A review of VH and VL substitutions against a c-type cytochrome

The site on this target asks a binder to do several kinds of chemistry at once. A greasy stretch of leucine and proline lies close to charged side chains of both signs, and elsewhere the surface offers small alanines, a tyrosine and exposed backbone. Large hydrophobic groups are needed in one place and polar groups of the right size in another, and a charge set against the wrong neighbor can cost more than it brings.

The target is a c-type cytochrome from Alphaproteobacteria, one of a family of heme proteins best known for carrying electrons. The binder is an antibody Fv, made of a VH and a VL chain. Everything reported here, structures and outcomes alike, was computed from a model's own judgment of the interface, and nothing was measured. Whether any of these designs really binds is unknown.

Target sequence: MQKVILCVMAGLLGACDGSQSDNERTVLLPPTPAQIAFAEDAMPTNENLSEKYDRSCRACHSLVDAAAPLTGHSAAWKIRLDARDWEGLLASTRNGFNAMPINGYCNDCSDDDLNGLIEFMSGETKP

Starting design, VH then VL: VH: DVQLKQSGPGLVQPSQSLSITCTVSGFSLSTSVIHWVRQSPGKGLEWLGVITLFGNTQYNAAFISRLTISKDNSKSQVFFKMNSLQANDTGIYYCGRPYWIEAIEYWGQGTSVTVSS VL: DIQMTQTTSSLSASLGDRVTISCRASQDVGVFLNWYQQKPDGTVKLLIYYTSYLQSGVPSRFSGSGSGTDYSLTISNLEQEDIATYFCQQSWSTTWTFGGGTKLEIK

Modelled complex:
Amino acid sequence: MQKVILCVMAGLLGACDGSQSDNERTVLLPPTPAQIAFAEDAMPTNENLSEKYDRSCRACHSLVDAAAPLTGHSAAWKIRLDARDWEGLLASTRNGFNAMPINGYCNDCSDDDLNGLIEFMSGETKP
Amino acid sequence: DVQLKQSGPGLVQPSQSLSITCTVSGFSLSTSVIHWVRQSPGKGLEWLGVITLFGNTQYNAAFISRLTISKDNSKSQVFFKMNSLQANDTGIYYCGRPYWIEAIEYWGQGTSVTVSS
Amino acid sequence: DIQMTQTTSSLSASLGDRVTISCRASQDVGVFLNWYQQKPDGTVKLLIYYTSYLQSGVPSRFSGSGSGTDYSLTISNLEQEDIATYFCQQSWSTTWTFGGGTKLEIK
Repeated sequence: MQKVILCVMAGLLGACDGSQSDNERTVLLPPTPAQIAFAEDAMPTNENLSEKYDRSCRACHSLVDAAAPLTGHSAAWKIRLDARDWEGLLASTRNGFNAMPINGYCNDCSDDDLNGLIEFMSGETKP
Repeated sequence: DVQLKQSGPGLVQPSQSLSITCTVSGFSLSTSVIHWVRQSPGKGLEWLGVITLFGNTQYNAAFISRLTISKDNSKSQVFFKMNSLQANDTGIYYCGRPYWIEAIEYWGQGTSVTVSS
Repeated sequence: DIQMTQTTSSLSASLGDRVTISCRASQDVGVFLNWYQQKPDGTVKLLIYYTSYLQSGVPSRFSGSGSGTDYSLTISNLEQEDIATYFCQQSWSTTWTFGGGTKLEIK
């Protein structure tokens, strides 16, 4: 029995070796069915953020068709973080951006709330 | 299969309104975003606006005074209306659907519009 | 608005050639640069997104590169079906803008 078999079966050959791709298994690809299913069901564990996510960000970021970076699709979020950094993402949320409305529909979210929501959706940590 | 089928008049008189219906299939309009783009001989491709899954719109500032985009999710239809057409509005008008990125992955077939007196 | 400039409006090349189409932005648009192909019958498809990623179903002879304000689309082995007009587009800002297009012809 080999762990390599699981890596081959999962299509993560380069990532399963643990030394693949100078860093990131964050190659930008369309969301996989597993990533789409994750985004549809994922919720923050914090109760305050869970309530706010459910009534705001989730409307778009849980749906692949909404042309927004999908919750848990790390590569898509990393593209935006590399381009605009954390402060830029927060500003885009506050001011609206493309199809994303002002405050991401969370008019009562504090900056701490938005930072936590961005951490949840992106899988990244605020610097 | 994802399809965006467009209908509407091909010839419009000056100062009249243009109405195009984009009928979608193979995906749900209630969870999707639809963009409108036109191509004109003088200006090439121009982004006109977008309607979100909630029915909110954003328009190119150059068109905001005469453009209305709306939809009916139950009919899978997006409606494009532009008022006060002039000769330089002659062109091909497209509806388009992004999927997971900020780009139009699926395009309607286009509606050729000629504005002449 | 961010202006996108394709200074070459028309380009002729031979089958098998390597062709490069240029696009310049009036400001830094980062990776938010896409390429579209419009066939003579008016059908449009996405070729390249985020500067260099190939859309599903697009032949590998297409590639994109660039950063900042200067971007290019390359076709490495020109085929008859590549007769089309090619547009760049930025999605950095809320108002998307397109280059003027480069019409590719086979001589």

Residues are numbered sequentially along each chain. In the starting model, VH Trp100 filled the greasy patch formed by target Leu28, Leu29, Pro30, Pro31 and His73, with VL Tyr50 and Tyr53 also against Leu28. VH Arg97 paired with target Asp65, and VH Glu102 with target Arg80. The second VH loop covered target Ala59, Cys60, Asn98, Ala99 and Tyr105, while VL Phe32 and Trp92 lay over Ala83, Trp92 also reaching Arg84.

The first step combined three substitutions: VH Phe54 to Met, VL Tyr49 to Phe and VL Tyr50 to Asp. Phe54 had packed against target Ala59 and Tyr105, Tyr49 had made only light contact with Leu28 and Pro30, and Tyr50 had packed on Leu28 and hydrogen-bonded to Arg80. Under these substitutions, predicted affinity for the target went down, and the starting design was kept. The model gave no reliable placement for the new side chains. A likely contributor was Asp50, which is too small and too polar to replace a tyrosine against Leu28.

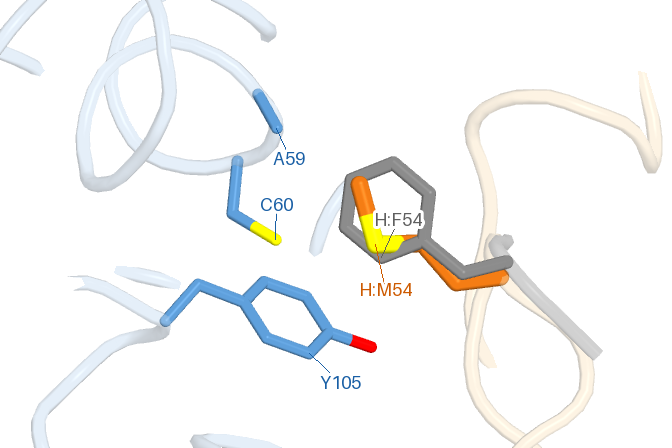
VH Phe54 to Met near target Ala59, Cys60 and Tyr105, with the old side chain in gray, the new one in orange and the target's residues in blue. Here and below, any dashes link polar atoms that lie close in one sampled model; some don't hold up in repeat predictions, and the text doesn't count them.

The second step changed two neighbors in the same VH loop, Phe54 to His and Asn56 to Pro. Phe54 had packed on target Ala59 and Tyr105, and Asn56 had hydrogen-bonded to Tyr105. With this pair, the overall complex was predicted to be far more loosely bound, and neither substitution was carried forward. The new contacts could not be read with confidence. Proline's side chain cannot hydrogen-bond, so the link from position 56 to Tyr105 was probably lost, though the share owed to His54 is unknown.

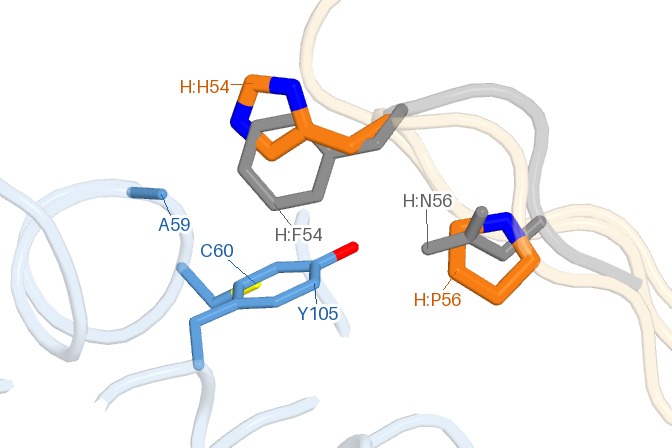
VH Phe54 to His and Asn56 to Pro, beside target Ala59, Cys60 and Tyr105.

The third step joined VH Val33 to Thr with VL Tyr49 to Val and VL Tyr53 to Gly. Val33 had lightly touched target Asp65, Ala66 and Ala99, Tyr49 had brushed Leu28 and Pro30, and Tyr53 had packed on Leu28. Binder with Thr33, Val49 and Gly53: predicted to be a far weaker hit than the best design so far, which remained the starting design. No trustworthy pose came with it. The simplest inference is that two tyrosines' worth of aromatic surface near Leu28 was missed, but the three substitutions were not separated.

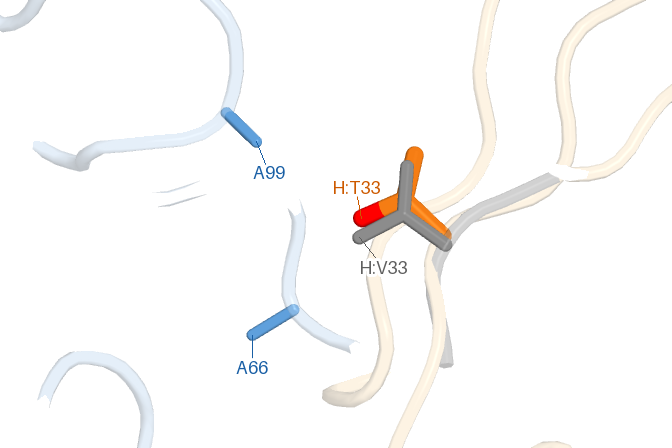
VH Val33 to Thr, laid onto the earlier design's pose, with target Ala66 and Ala99.

The fourth step brought together VH Phe54 to Tyr, VH Trp100 to Glu and VL Thr94 to Ser. Phe54 had its contacts with target Ala59 and Tyr105, Trp100 sat in the leucine-proline patch against His73, and Thr94 only grazed Phe97 and Asn98. Under this trio, affinity for the target was predicted to fall, so the starting design stayed in place. Tyr54 kept both of its predecessor's contacts, and Ser94 packed on Phe97 and Asn98. Glu100 moved to other partners, packing on Pro69 and hydrogen-bonding to His73 and the backbone of Leu70, while its own backbone bonded to Arg80. These polar contacts probably did not repay the loss of a large aromatic group from a greasy patch.

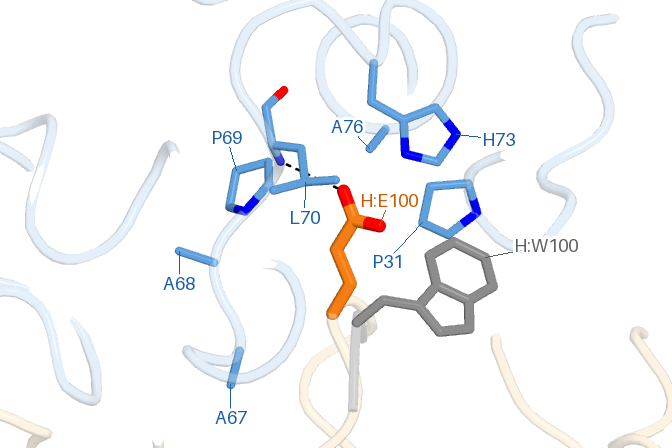
VH Trp100 to Glu among target Pro31, Pro69, Leu70 and His73.

The fifth step paired VH Leu53 to Val with VH Glu102 to Ser. Leu53 had packed on target Cys60, and Glu102 had formed the salt bridge with Arg80. With both in place, the complex was modelled as much more loosely bound, and the best design so far was unchanged. The model offered no dependable contacts for either new residue. Serine carries no charge to pair with Arg80, which may explain much of the drop, but this pairing alone could not say what Val53 did.

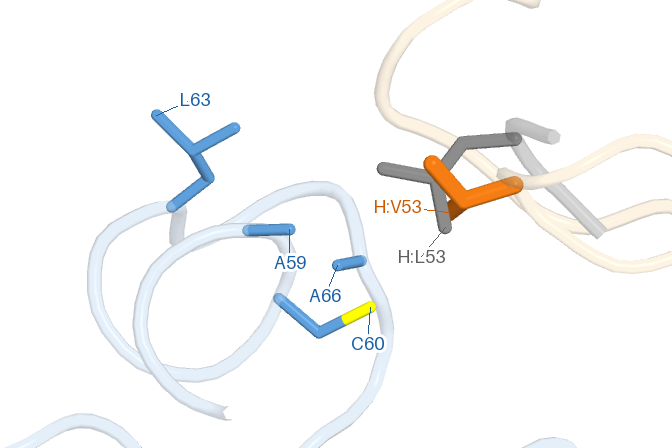
VH Leu53 to Val near target Ala59, Cys60, Leu63 and Ala66.

The sixth step tested VH Glu102 to Ser by itself, again removing the acid that faced target Arg80. Binder with Ser102: a far weaker hit than the best design so far, by prediction, and the starting glutamate was retained. The pose was again too uncertain to show new contacts. Because this substitution stood alone, the loss belongs to it, most plausibly through the missing negative charge. It also means that the previous step is no evidence against Val53.

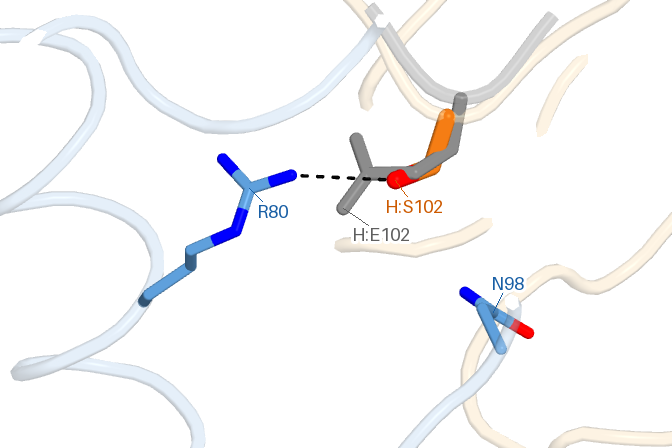
VH Glu102 to Ser, with target Arg80 and Asn98.

The seventh step made three substitutions in the second VH loop: Thr52 to Asn, Asn56 to Asp and Gln58 to Asn. Thr52 had packed on target Ala99, Asn56 had hydrogen-bonded to Tyr105, and Gln58 had hydrogen-bonded to the backbone of Asn98. Under these substitutions, predicted affinity for the target went up, and all three were carried forward. Asn52 now hydrogen-bonded to the backbone of Ala99 and to Tyr105, Asp56 both hydrogen-bonded to and packed on Tyr105, and Asn58 kept the bond to the backbone of Asn98. VH Val50 also gained packing on Ala99, and VL Phe32 on Arg80 and Arg84. Small polar side chains seem to suit this polar edge, although the credit cannot be divided among the three.

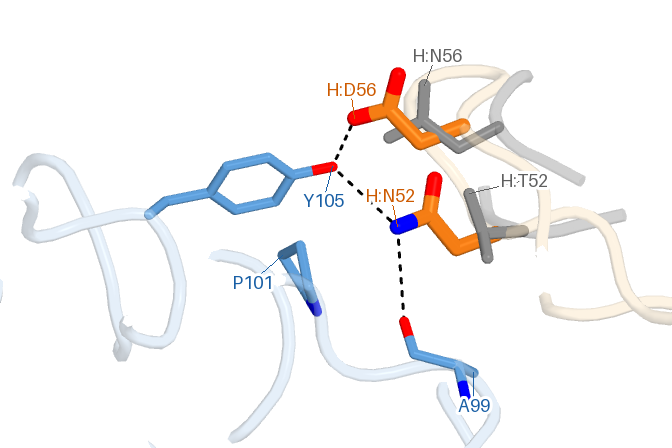
VH Thr52 to Asn and Asn56 to Asp, facing target Ala99, Pro101 and Tyr105.

The eighth step, built on that design, returned VH Asn52 to Thr and added VH Tyr99 to Arg and VL Tyr53 to Trp. Asn52 had its bonds to target Ala99 and Tyr105, Tyr99 packed on Val64 and Asp65 with a backbone bond to Ala67, and Tyr53 packed on Leu28. With this trio, the overall complex was predicted to be more loosely bound, and none of it was kept. Thr52 only packed on Ala99. Arg99 did form a salt bridge with Asp65 while keeping its contacts with Val64 and Ala67, and Trp53 moved to Val27 and Leu29. VH Trp100 and VL Tyr50, however, both lost their packing on Leu28, which may have outweighed the added charge pair.

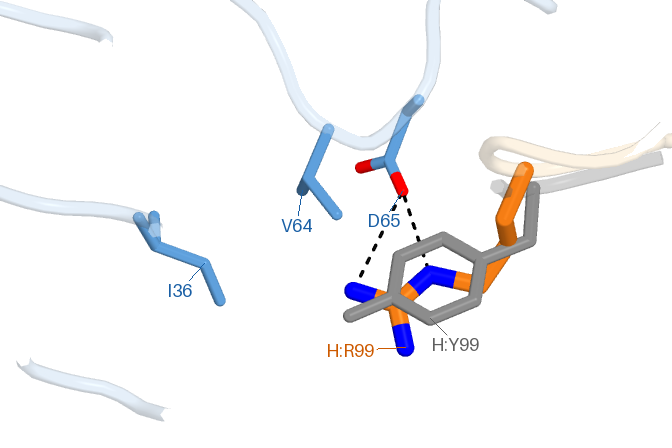
VH Tyr99 to Arg beside target Ile36, Val64 and Asp65.

The ninth step was a single substitution, VL Trp96 to Gln. In the best design so far, Trp96 packed on target Asn98. Binder with Gln96: predicted to be a stronger hit than the best design so far, and it was carried forward. Gln96 itself made no steady contact with the target. VL Thr94 took up packing on Asn98 but lost its packing on Phe97 and its backbone bond to Asn98, and VL Phe32 no longer packed on Arg84. The contact changes do not clearly explain the gain; perhaps a bulky aromatic group was simply a poor match for polar Asn98.

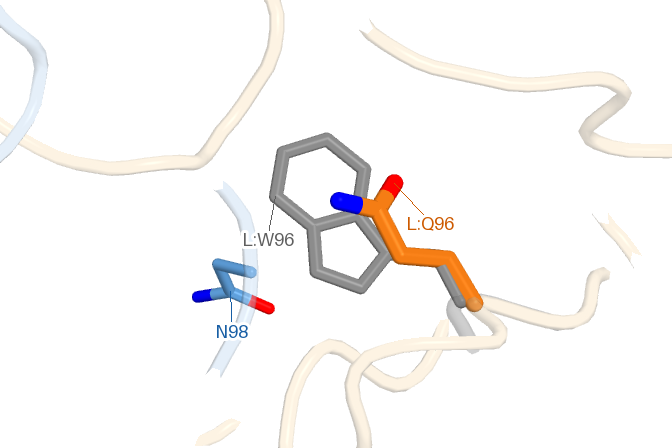
VL Trp96 to Gln next to target Asn98.

The tenth step combined VH Phe54 to Val, VH Arg97 to Gln and VL Tyr49 to Trp. Phe54 packed on target Ala59 and Tyr105, Arg97 held its salt bridge with Asp65, and Tyr49 packed on Leu28. Under these substitutions, predicted affinity for the target held steady, and the best design so far was left as it was. Val54 kept Tyr105 but not Ala59, Gln97 barely reached Asp65, and Trp49 still packed on Leu28. VH Ser32 gained packing on Asp65, which may have softened the loss of the salt bridge.

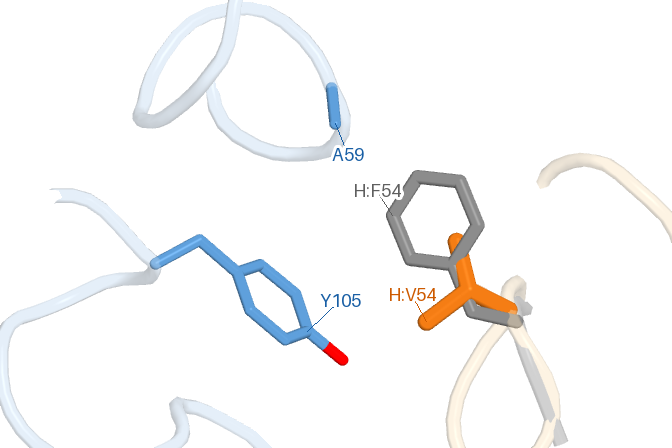
VH Phe54 to Val, with target Ala59 and Tyr105.

The eleventh step put three residues of the second VH loop back to their starting identities: Asn52 to Thr, Asp56 to Asn and Asn58 to Gln. At stake were the bonds from Asn52 to target Ala99 and Tyr105, from Asp56 to Tyr105, and from Asn58 to the backbone of Asn98. With the three reversed, the complex was modelled as far more loosely bound, so the newer residues stayed. Thr52 merely packed on Ala99 and Asn56 scarcely met Tyr105, while Gln58 kept its bond to Asn98. VH Phe54 gained Cys60 and VL Thr94 a hydrogen bond to Asn98, but VH Val33 lost Ala99. The weakened polar contact with Tyr105 is the likeliest reason, and the result agrees with the earlier gain from the same trio.

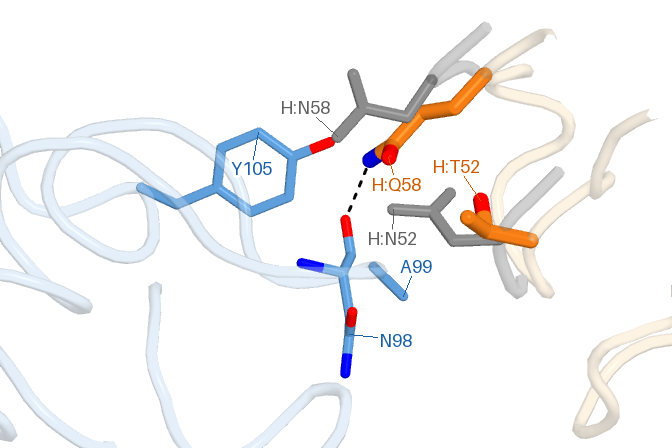
VH Asn52 to Thr and Asn58 to Gln, near target Asn98, Ala99 and Tyr105.

The twelfth step paired VH Arg97 to Ala with VL Ser93 to Gly. Arg97 formed the salt bridge with target Asp65, and Ser93 lightly touched Phe97 and Asn98. Binder with Ala97 and Gly93: a far weaker hit than the best design so far, according to the prediction, and both were dropped. Ala97 touched nothing steadily, and Gly93 only grazed Phe97. VL Thr94 shifted to pack on Phe97 and gave up its packing on Asn98 and its hydrogen bond to that residue's backbone. Since Gln97 had cost little in other company, the lost salt bridge alone does not readily account for so large a drop; the disturbed contacts at Asn98 may have added to it.

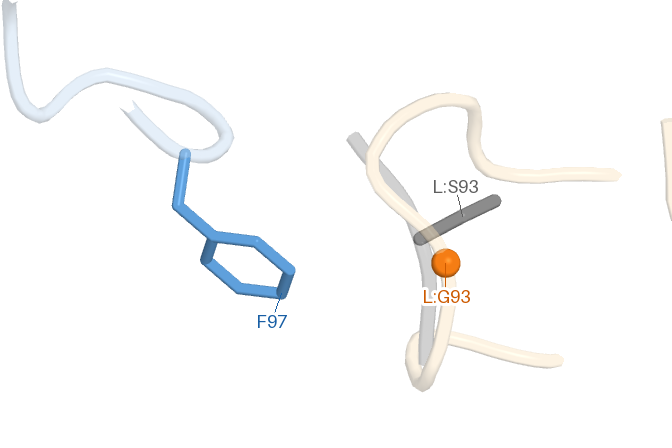
VL Ser93 to Gly by target Phe97.

The thirteenth step paired VH Phe54 to Leu with VH Glu102 to Asp. Phe54 packed on target Ala59 and Tyr105, and Glu102 held the salt bridge with Arg80. Under this pair, affinity for the target was predicted to rise, and both substitutions were carried forward. Leu54 kept Tyr105 and let go of Ala59. Asp102 no longer held the salt bridge and only lightly touched Ala67 and Asn98, while VH Val33 gained packing on Ala67. The contacts leave the gain largely unexplained, but aspartate, unlike serine, at least keeps a negative charge in the neighborhood of Arg80.

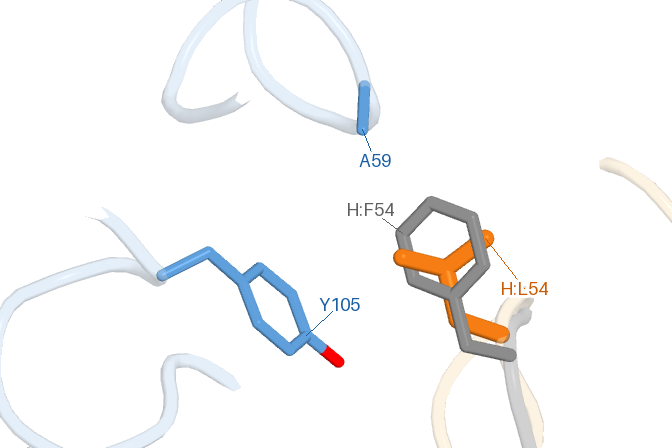
VH Phe54 to Leu, with target Ala59 and Tyr105.

The fourteenth step combined VH Ser32 to Asn with VH Arg97 to Ile. Ser32 packed on target Asp65, and Arg97 formed its salt bridge with the same residue. With these two, the overall complex seemed just as tightly bound in the prediction, and neither was adopted. Asn32 both hydrogen-bonded to and packed on Asp65, and VH Thr31 added a hydrogen bond to Asp65 and a backbone bond to Ala66. VL Tyr53 also bonded to the backbone of Leu28. Ile97 had no steady contact, VH Val33 lost Ala66 and Ala67, and VH Tyr99 lost Val64. New polar contacts with Asp65 may have offset the missing charge pair.

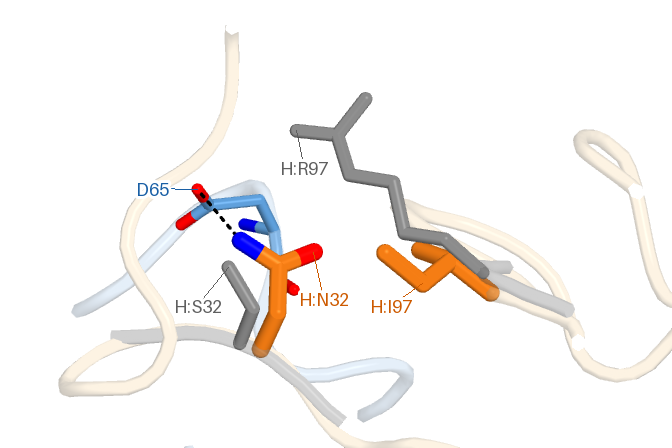
VH Ser32 to Asn and Arg97 to Ile around target Asp65.

The fifteenth step changed only VH Asn52, to Tyr. Asn52 hydrogen-bonded to the backbone of target Ala99 and to Tyr105. Binder with Tyr52: predicted to be a far weaker hit than the best design so far, and Asn52 was kept. Tyr52 packed on Asn98 and Ala99 and hydrogen-bonded to the backbone of Asn98, a bond that VH Asn58 lost. VH Val33 and Val50 gave up packing on Ala67 and Ala99 respectively. There were gains too: VH Thr31 bonded to Asp65, VH Asp102 formed a salt bridge with Arg80, and VL Phe32 packed on Phe97. The larger side chain probably displaced contacts that the smaller asparagine had allowed.

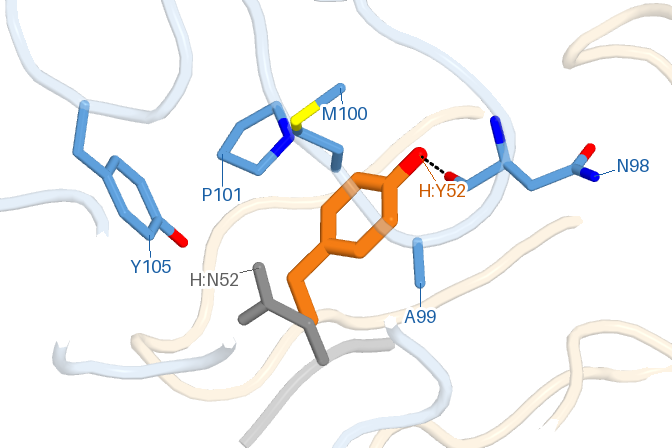
VH Asn52 to Tyr among target Asn98, Ala99, Pro101 and Tyr105.

The best design overall was the one reached at the thirteenth step, predicted to bind far better than the starting design. It differs from the start by VH Asn52, Leu54, Asp56, Asn58 and Asp102, and by VL Gln96.

Best design, VH then VL: VH: DVQLKQSGPGLVQPSQSLSITCTVSGFSLSTSVIHWVRQSPGKGLEWLGVINLLGDTNYNAAFISRLTISKDNSKSQVFFKMNSLQANDTGIYYCGRPYWIDAIEYWGQGTSVTVSS VL: DIQMTQTTSSLSASLGDRVTISCRASQDVGVFLNWYQQKPDGTVKLLIYYTSYLQSGVPSRFSGSGSGTDYSLTISNLEQEDIATYFCQQSWSTTQTFGGGTKLEIK

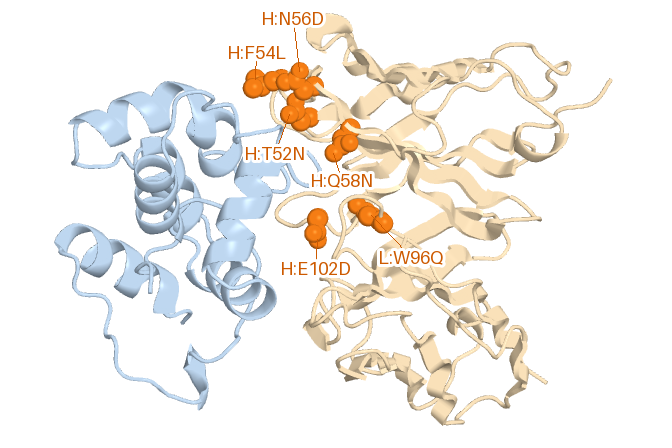
The whole final complex, target in pale blue and binder in pale orange, with the side chains that differ from the start shown as orange spheres.

Taken together, the predictions favor a binder that keeps a large aromatic group, such as VH Trp100, in the patch of target Leu28, Leu29, Pro30, Pro31 and His73, supported by VL tyrosines at 50 and 53. Removing this aromatic surface appeared only in losing combinations, so its separate worth is likely but unproven. At VL 49, tryptophan was tolerated in company. Along target Asn98, Ala99 and Tyr105, the predictions favor small polar residues: asparagine at VH 52, and probably aspartate at 56 and asparagine at 58. Tyrosine at 52 is the clearest thing to avoid there, since it was tested alone.

VH 102 should carry an acid near target Arg80. Serine failed by itself, while aspartate was part of an improvement. VH 54 seems to prefer a compact aliphatic side chain: leucine came with a gain and valine with no change, whereas methionine, histidine and tyrosine all appeared in weaker combinations, never alone. Arginine at VH 97 is a sensible partner for target Asp65 but not a strict need, because glutamine and isoleucine were tolerated alongside other substitutions and only alanine accompanied a large loss. At VL 96, glutamine is favored over tryptophan, a reminder that a residue touching the target is not always helping.